# Swapping side chains on a minibinder for an HTH bat-type domain-containing protein

Target, an HTH bat-type domain-containing protein: MPHTKLIVTIPEETWIHGVSTAHPDIEFTVVATLAGETTGIALLECTASNGSEVLVDIERREDVTDLDLLWTHDDELLLQVETEAPVLLTPVWRTGVLPQTPFVVRDGEVTWELTTTSGRLSRLGDRLADAEIRFDIEYVRTFGTDFASHLLTDRQRQLVLAAFERGYYATPRTATLTEVAESVGISKATASDTLHRAEGRIIDWFIGEHVTNDGGTDRPLD

Starting minibinder: DKYPIIKGLIYSDNGLSLILEAYPNKDFEILKDVMVEIYMKMRKGMSPRKAVEEVAKKYKVIII

Predicted structure:
Amino acid sequence: MPHTKLIVTIPEETWIHGVSTAHPDIEFTVVATLAGETTGIALLECTASNGSEVLVDIERREDVTDLDLLWTHDDELLLQVETEAPVLLTPVWRTGVLPQTPFVVRDGEVTWELTTTSGRLSRLGDRLADAEIRFDIEYVRTFGTDFASHLLTDRQRQLVLAAFERGYYATPRTATLTEVAESVGISKATASDTLHRAEGRIIDWFIGEHVTNDGGTDRPLD
Amino acid sequence: DKYPIIKGLIYSDNGLSLILEAYPNKDFEILKDVMVEIYMKMRKGMSPRKAVEEVAKKYKVIII
Repeated sequence: MPHTKLIVTIPEETWIHGVSTAHPDIEFTVVATLAGETTGIALLECTASNGSEVLVDIERREDVTDLDLLWTHDDELLLQVETEAPVLLTPVWRTGVLPQTPFVVRDGEVTWELTTTSGRLSRLGDRLADAEIRFDIEYVRTFGTDFASHLLTDRQRQLVLAAFERGYYATPRTATLTEVAESVGISKATASDTLHRAEGRIIDWFIGEHVTNDGGTDRPLD
Repeated sequence: DKYPIIKGLIYSDNGLSLILEAYPNKDFEILKDVMVEIYMKMRKGMSPRKAVEEVAKKYKVIII
């Protein structure tokens, strides 16, 4: 599965573009994010001798609804920043391609490292272009990797394997959904949702690699 | 389900991408604490899988 490094130009209206360009010598390391229905939270670290100025600059941004300083030691800060409508991650979210965390923001640019299929990478590029977000691909490398660990979450993979091994996908079935759910210690409703999401990711990959990419997909040559 | 749900966790060869979803939004505050605690355990050297497992158990969070 390809490993790709993207340099993305952050939209100028975002708080992190404004703050990082005002402090171009500071690297802001995003270590985690949380998305809600209308809000997003970024957990980030930076080292700044002018930490008070950085905090004020973040708090003044119109798209920032809350700022918490969770931890500080010397010049090192751990910040939790809440925003409405987190524009930068929306294209990423909708493709199901997630950058590795931590990732670095500096001087209005973010560096993302991604391990995904060629079809998903192409869709991410299309979504970024539709949002008028500029990016450059710095490299693409292909390594022998466990495809399942990058396509599916650990829980999705565990459940798909349990379902497959028990014959849930057989015709006729040799296991019910209830039996599969019990084997991994979750409710039937959770198993149904988890399998549906996993199946969706697998089908989306299959269609992207073998149906819509007119034979020009990044076929496994590795 | 009666427990908060983490969605979209993806492990890589180099660790865990901590990009979480809170749907429905009622679990947002709990998942903020979950996110921070997972990160702090990983920062102290705990493996990503163990950090997620321990914190999910503590907060009774279901991972999808």

Nothing here was measured in a lab: all structures and effects on binding are a model's predictions.

## 1. What do I10→V and L31→H do to the starting binder?

Prediction: The calculation disfavors this mutant, so the starting binder remains the parent sequence, the one each mutant is built from and judged against.

In the binder's first strand, V10 keeps isoleucine's contact with target L98. In its first helix, the more polar H31 only grazes target L34, which leucine rested against. The binder moves and its L18 loses contact with target A32 and T101, though either swap could be responsible.

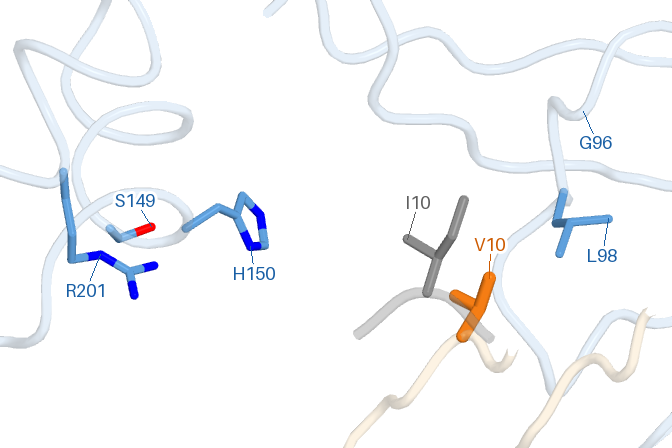
I10→V near target G96 and L98, with the old side chain gray, the new one orange and target residues blue. Dashes in these pictures mark polar contacts in a single prediction; the text follows the consensus of the predictions, so the two can differ.

## 2. How does the binder take I10→T, L31→Y and M35→Y?

Prediction: Together, these swaps are expected to destabilize the complex greatly.

Binder M35, in the first helix, lies across target A32, T33 and L34. Tyrosine reaches farther, to I41 and L43, and hydrogen-bonds to Q80. Binder T10 still meets target L98, but Y31 nearly loses L34. The binder is displaced and its S17 gives up hydrogen bonds to the target backbone, perhaps to make room for the rings.

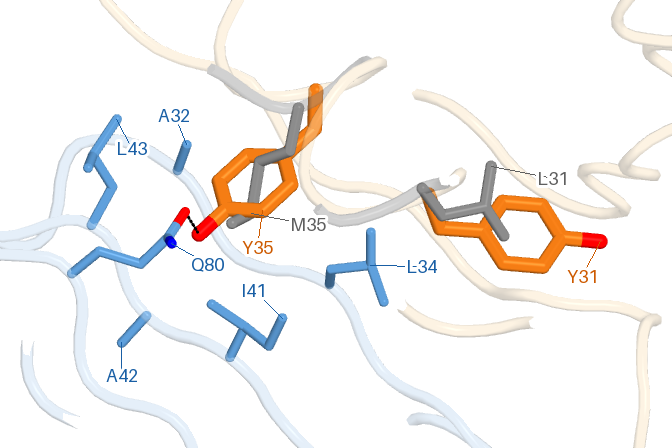
M35→Y and L31→Y with target A32, L34, I41, L43 and Q80, the old binder overlaid on the new pose.

## 3. What happens with L20→I?

Prediction: The mutant is disfavored.

Binder L20 sits in the second strand, pairing its backbone with target T33 and A35 while its side chain covers L34. I20 makes no lasting contact, and the binder repositions so that its K7 pairs with A35 instead. Isoleucine is just as greasy as leucine but branches closer to the backbone, so shape probably matters here.

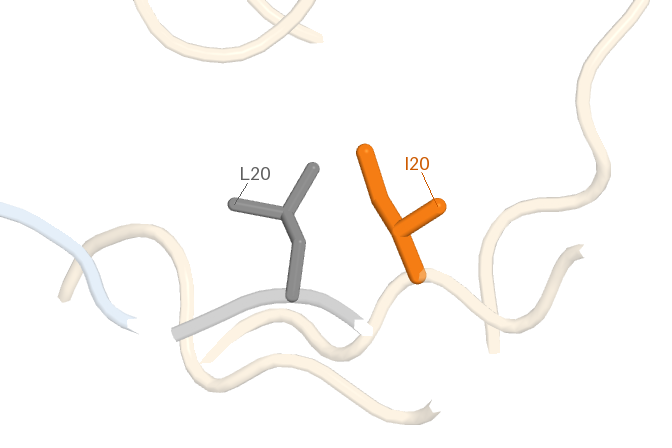
L20→I with the old binder overlaid on the new pose and no target residue near enough to draw.

## 4. Where do E21→I, Y39→I and R43→K lead?

Prediction: The calculation finds little difference, and the parent sequence stays.

Binder position 21, in the second strand, only skims the target with either residue. In the first helix, I39 gives up tyrosine's hydrogen bond to target E45 but keeps V31 and L43 and adds A32. Binder K43 holds arginine's salt bridge to target E45 and its contact with W71, losing the bridge to E76. Gains and losses may cancel.

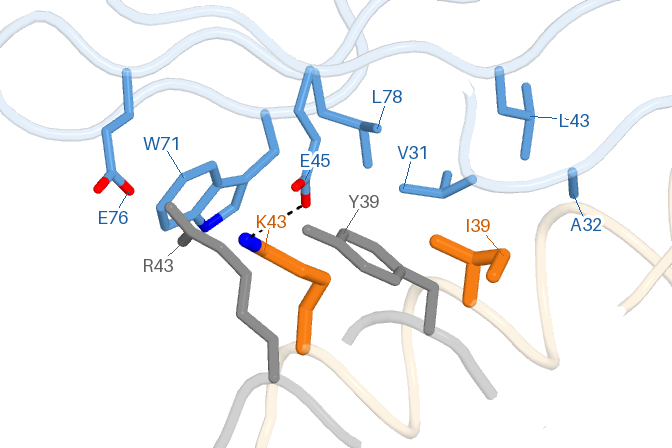
Y39→I and R43→K among target V31, A32, L43, E45, W71 and E76.

## 5. What follows from M35→K?

Prediction: This lone swap is predicted to destabilize the complex severely.

The model cannot place the mutant with confidence, so there are no new contacts to read. Binder M35 covered target A32, T33 and L34. Lysine is similarly long and flexible, but burying its charge against this largely nonpolar patch is probably costly.

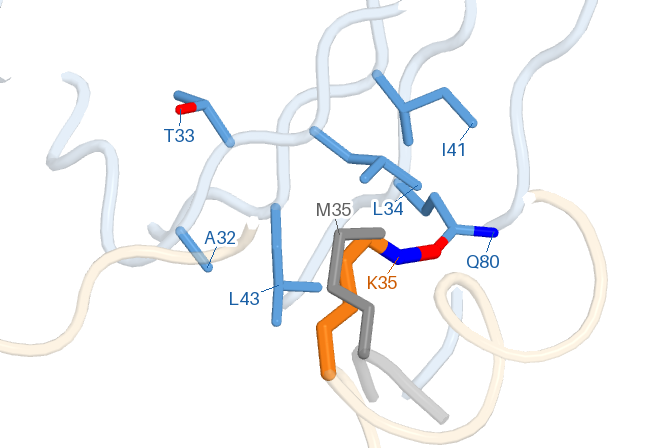
M35→K beside target A32, T33, L34, I41, L43 and Q80.

## 6. What is the effect of L18→K?

Prediction: The swap is disfavored by the calculation.

Binder L18, in the second strand, touches target A32 and uses its backbone to hydrogen-bond with T33 and T101. K18 holds none of these, and the binder docks in another way. A nonpolar side chain may be what seats this stretch of backbone where it can pair.

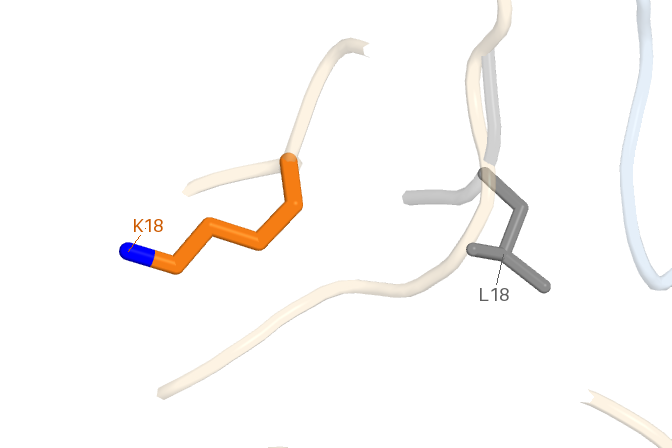
L18→K with the old binder overlaid on the new pose and no target residue within drawing range.

## 7. How does the complex respond to E21→W?

Prediction: The swap is predicted to stabilize the complex, and this mutant becomes the parent sequence.

Binder E21 only brushed target L34, A35 and W93. Tryptophan settles against W93, while binder K32 trades target L34 for Q80. The broad ring likely bridges a gap to an aromatic partner, something the smaller isoleucine in mutant 4 did not do.

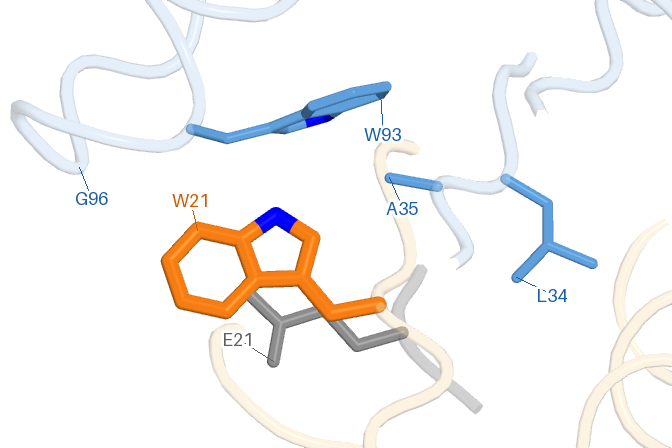
E21→W near target L34, A35, W93 and G96.

## 8. What comes of A22→V, L31→M and M35→E?

Prediction: The calculation strongly disfavors the trio.

Binder V22, in the loop after the second strand, keeps alanine's backbone pairing with target A35 and adds contact with L34, which binder M31 also touches. Binder E35 hydrogen-bonds to target Q80 and the L34 backbone, but brings a charge among A32, L34 and L43. The binder also shifts, putting its E29 near the like-charged target E82. Given mutant 5, the charge at 35 is a plausible but unproven cause.

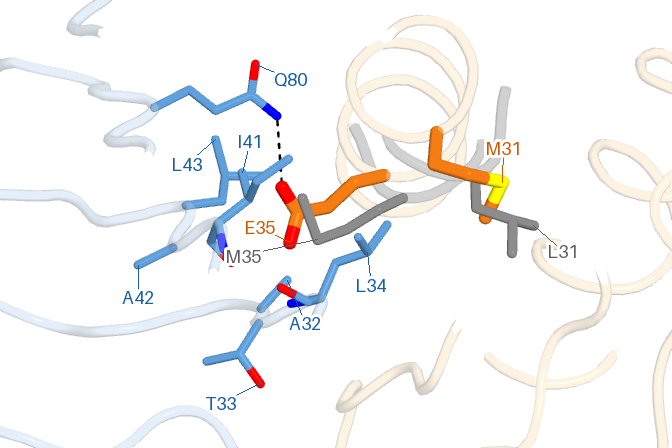
M35→E and L31→M with target A32, T33, L34, I41, L43 and Q80.

## 9. What does L18→A change?

Prediction: A large destabilization of the complex is expected.

Binder A18 loses leucine's contacts and retains only a faint touch on target T33. The effect spreads along the strand: binder I19 leaves target P99 and T101, and binder L20 unpairs from T33. Alanine could in principle make the same backbone bonds, which suggests they depend on a well-fitting side chain.

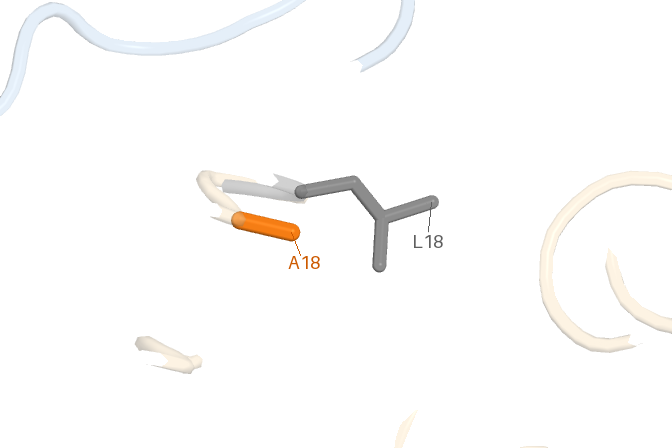
L18→A with the old binder overlaid on the new pose and no target residue close enough to show.

## 10. How does Y11→L fare?

Prediction: It is disfavored relative to the parent sequence.

Neither residue at this position in the binder's first strand keeps a consistent contact with the target. The binder does move, but the contacts do not explain the result.

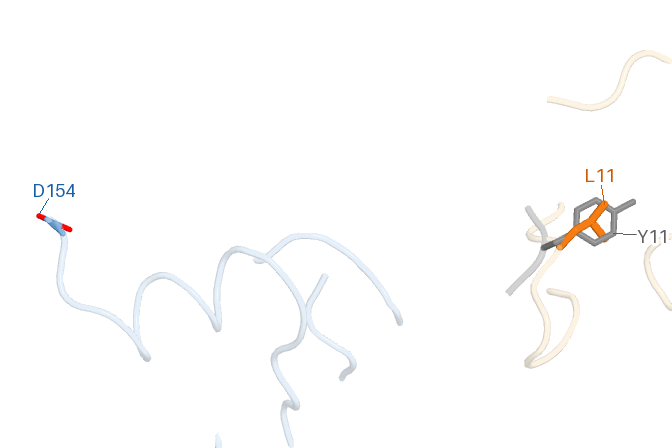
Y11→L with target D154.

## 11. What happens with N14→D and S17→N?

Prediction: The pair is predicted to destabilize the complex.

Binder N14, in the loop between the strands, lightly touched target Q100, and D14 drops that contact. In the second strand, binder S17 hydrogen-bonded to the backbone of target P99, whereas N17 bonds to the T101 backbone and leans on Q100. The binder shifts, and this exchange of contacts offers no clear cause for the loss.

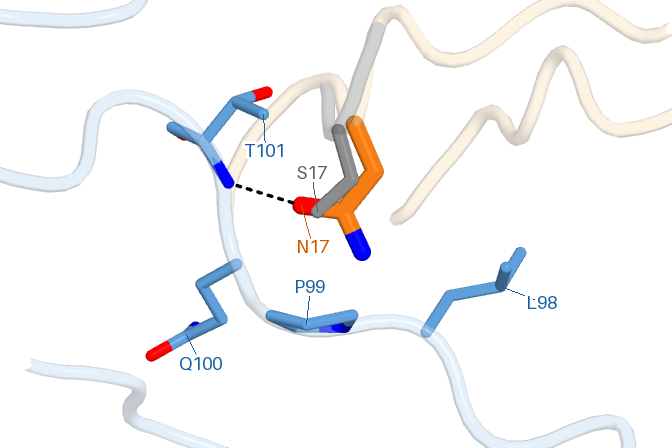
S17→N alongside target L98, P99, Q100 and T101.

## 12. How does the binder take K7→A, Y11→F and L18→F?

Prediction: This mutant is heavily disfavored.

Binder A7 and F11 gain only glancing contacts, with target A35 and T101 respectively. F18 loses all of leucine's contacts, and binder I19 and L20 slip just as they did with L18→A. The ring may be too bulky for the site, although the other swaps could contribute.

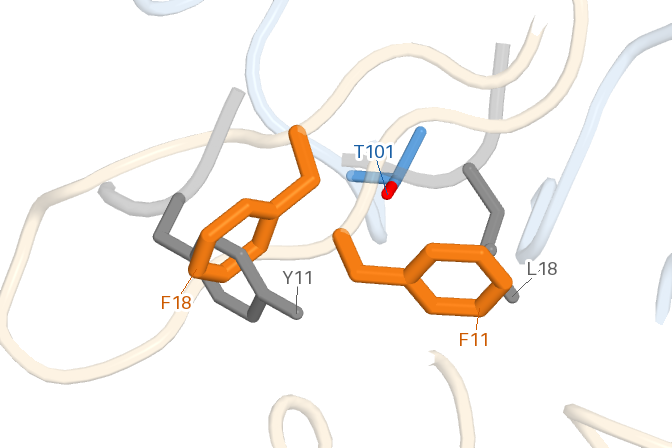
L18→F and Y11→F with target T101, the old binder overlaid on the new pose.

## 13. Where do L9→Y and L18→M lead?

Prediction: The calculation disfavors the combination.

Binder Y9, in a loop, reaches target L98, where leucine had no stable contact. M18 preserves the contact with target A32 and the backbone bonds to T33 and T101, consistent with a need for a medium-sized nonpolar residue. The binder's position changes, but these contacts leave the outcome unexplained.

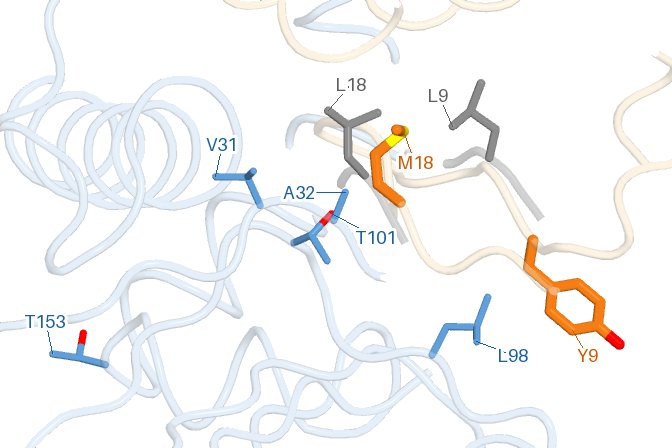
L18→M and L9→Y with target V31, A32, L98 and T101.

## 14. What follows from Y23→K, V36→A and R43→K?

Prediction: These swaps are expected to destabilize the complex sharply.

In the binder's loop, Y23 lay against target G36 and hydrogen-bonded to its backbone, and lysine does neither. In the first helix, A36 hardly reaches target L43 and L70, which valine covered. Binder K43 keeps the salt bridges to target E45 and E76, so the other swaps are the likelier causes.

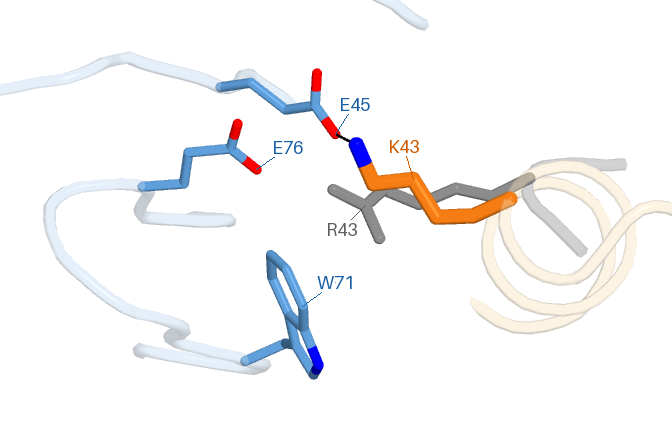
R43→K with target E45, W71 and E76.

## 15. What is the effect of S17→H, M35→V and Y39→F?

Prediction: The mutant is strongly disfavored, and the model finds no reliable way to dock it.

Binder S17 bonded to the backbone of target P99, M35 spanned target A32, T33, L34 and I41, and Y39 bonded to target E45. Histidine is bulkier than serine, valine lacks methionine's reach, and phenylalanine has no hydroxyl. Their separate effects cannot be told apart.

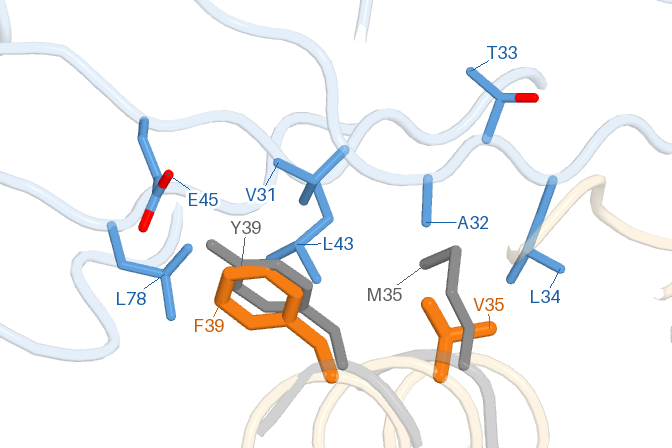
Y39→F and M35→V among target V31, A32, T33, L34, L43 and E45.

## 16. How does the complex respond to I19→N and Y39→I?

Prediction: The calculation favors the pair, and both swaps enter the parent sequence.

In the binder's second strand, I19 rested on target L98, P99 and T101. N19 keeps L98 and hydrogen-bonds to T33 and the P99 backbone, so its amide finds polar partners on both the target's strand and its loop. Binder I39 loses target E45 and L78, keeps V31 and L43, and gains A32. Y39→I was also part of the neutral mutant 4, which hints at a role for N19, but neither swap is tested alone.

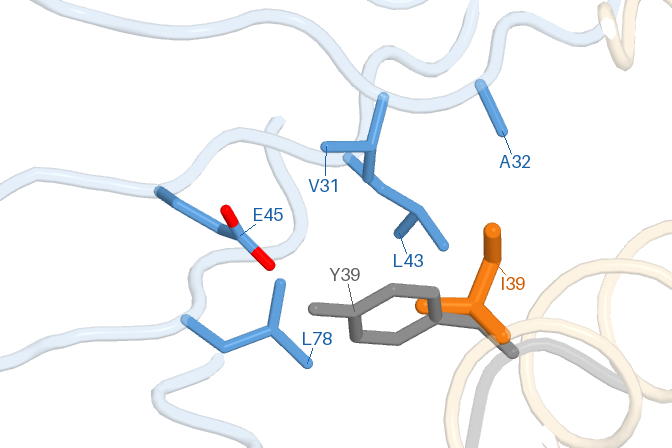
Y39→I with target V31, A32, L43, E45 and L78.

## 17. What comes of L20→V, F28→D and R43→V?

Prediction: The complex is predicted to be far less stable, with no trustworthy binding arrangement.

Binder V20 branches near the backbone, like the disfavored I20. In the first helix, D28 replaces a ring that covered target L34, G36 and I41 with a small charged group. Binder V43 cannot form arginine's salt bridge to target E45. Any of these could be costly.

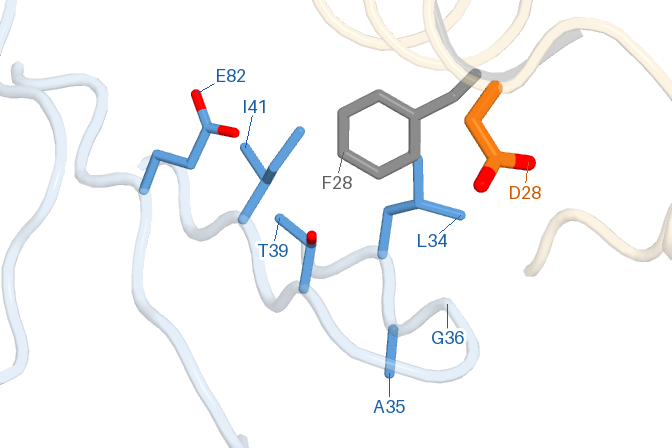
F28→D near target L34, A35, G36, I41 and E82.

## 18. What do Y3→P, M40→L and R43→K change?

Prediction: The trio is predicted to stabilize the complex and becomes the parent sequence.

Binder position 3, in a loop, has no persistent target contact before or after. In the first helix, L40 touches target W71 more lightly than methionine did. Binder K43 keeps target E45 and W71, loses L78 and restores the salt bridge to E76, while binder I10 picks up target Q100. The restored bridge may help, but R43→K also appears in mutants 4 and 14, neither of which was favored, so it cannot take the credit alone.

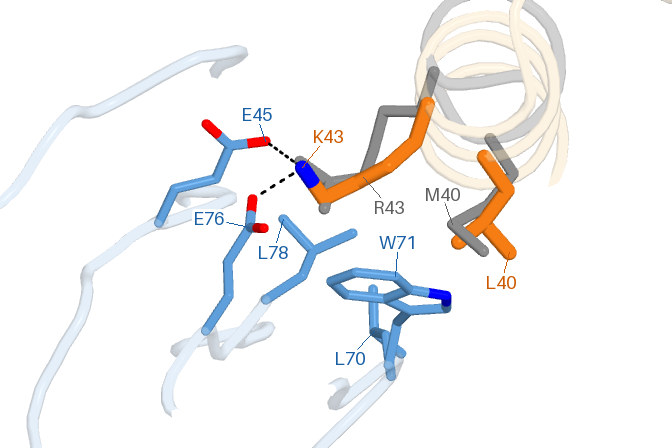
R43→K and M40→L with target E45, L70, W71, E76 and L78.

## What does this target want from a binder?

The best design is mutant 18, which carries Y3→P, I19→N, E21→W, Y39→I, M40→L and R43→K. The calculation favors it over the start by a wide margin and models its interface with confidence.

Final sequence: DKPPIIKGLIYSDNGLSLNLWAYPNKDFEILKDVMVEIILKMKKGMSPRKAVEEVAKKYKVIII

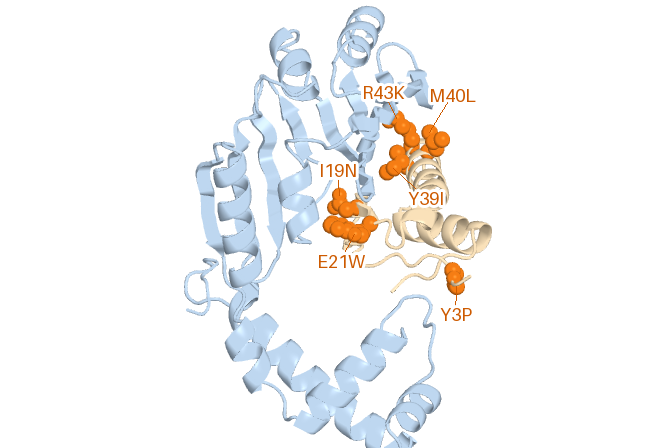
The final complex, with the target pale blue, the binder pale orange and the side chains changed from the start as orange spheres.

The predictions favor a binder strand whose backbone, at positions 18, 20 and 22, pairs with target T33 and A35. Leucine is preferred at both 18 and 20. Along the same strand, they favor tryptophan at binder position 21, against target W93, and accommodate asparagine at 19, bonding to target T33 and P99.

On the binder's helix, the favored designs keep F28, L31, M35 and V36 and accept I39, forming a nonpolar face over target V31, A32, L34, I41, L43 and L70. Methionine at 35 looks especially important, since every mutant replacing it is strongly disfavored, though only lysine is tested alone. A positive side chain at binder position 43 suits target E45 and E76.

The predictions argue against a charge at binder position 18 or 35, a tiny side chain at 18, and branching near the backbone at 20. With less certainty, because these swaps came in groups, they also discourage a ring at 18, shrinking V36, and giving up the aromatic residues at 23 and 28.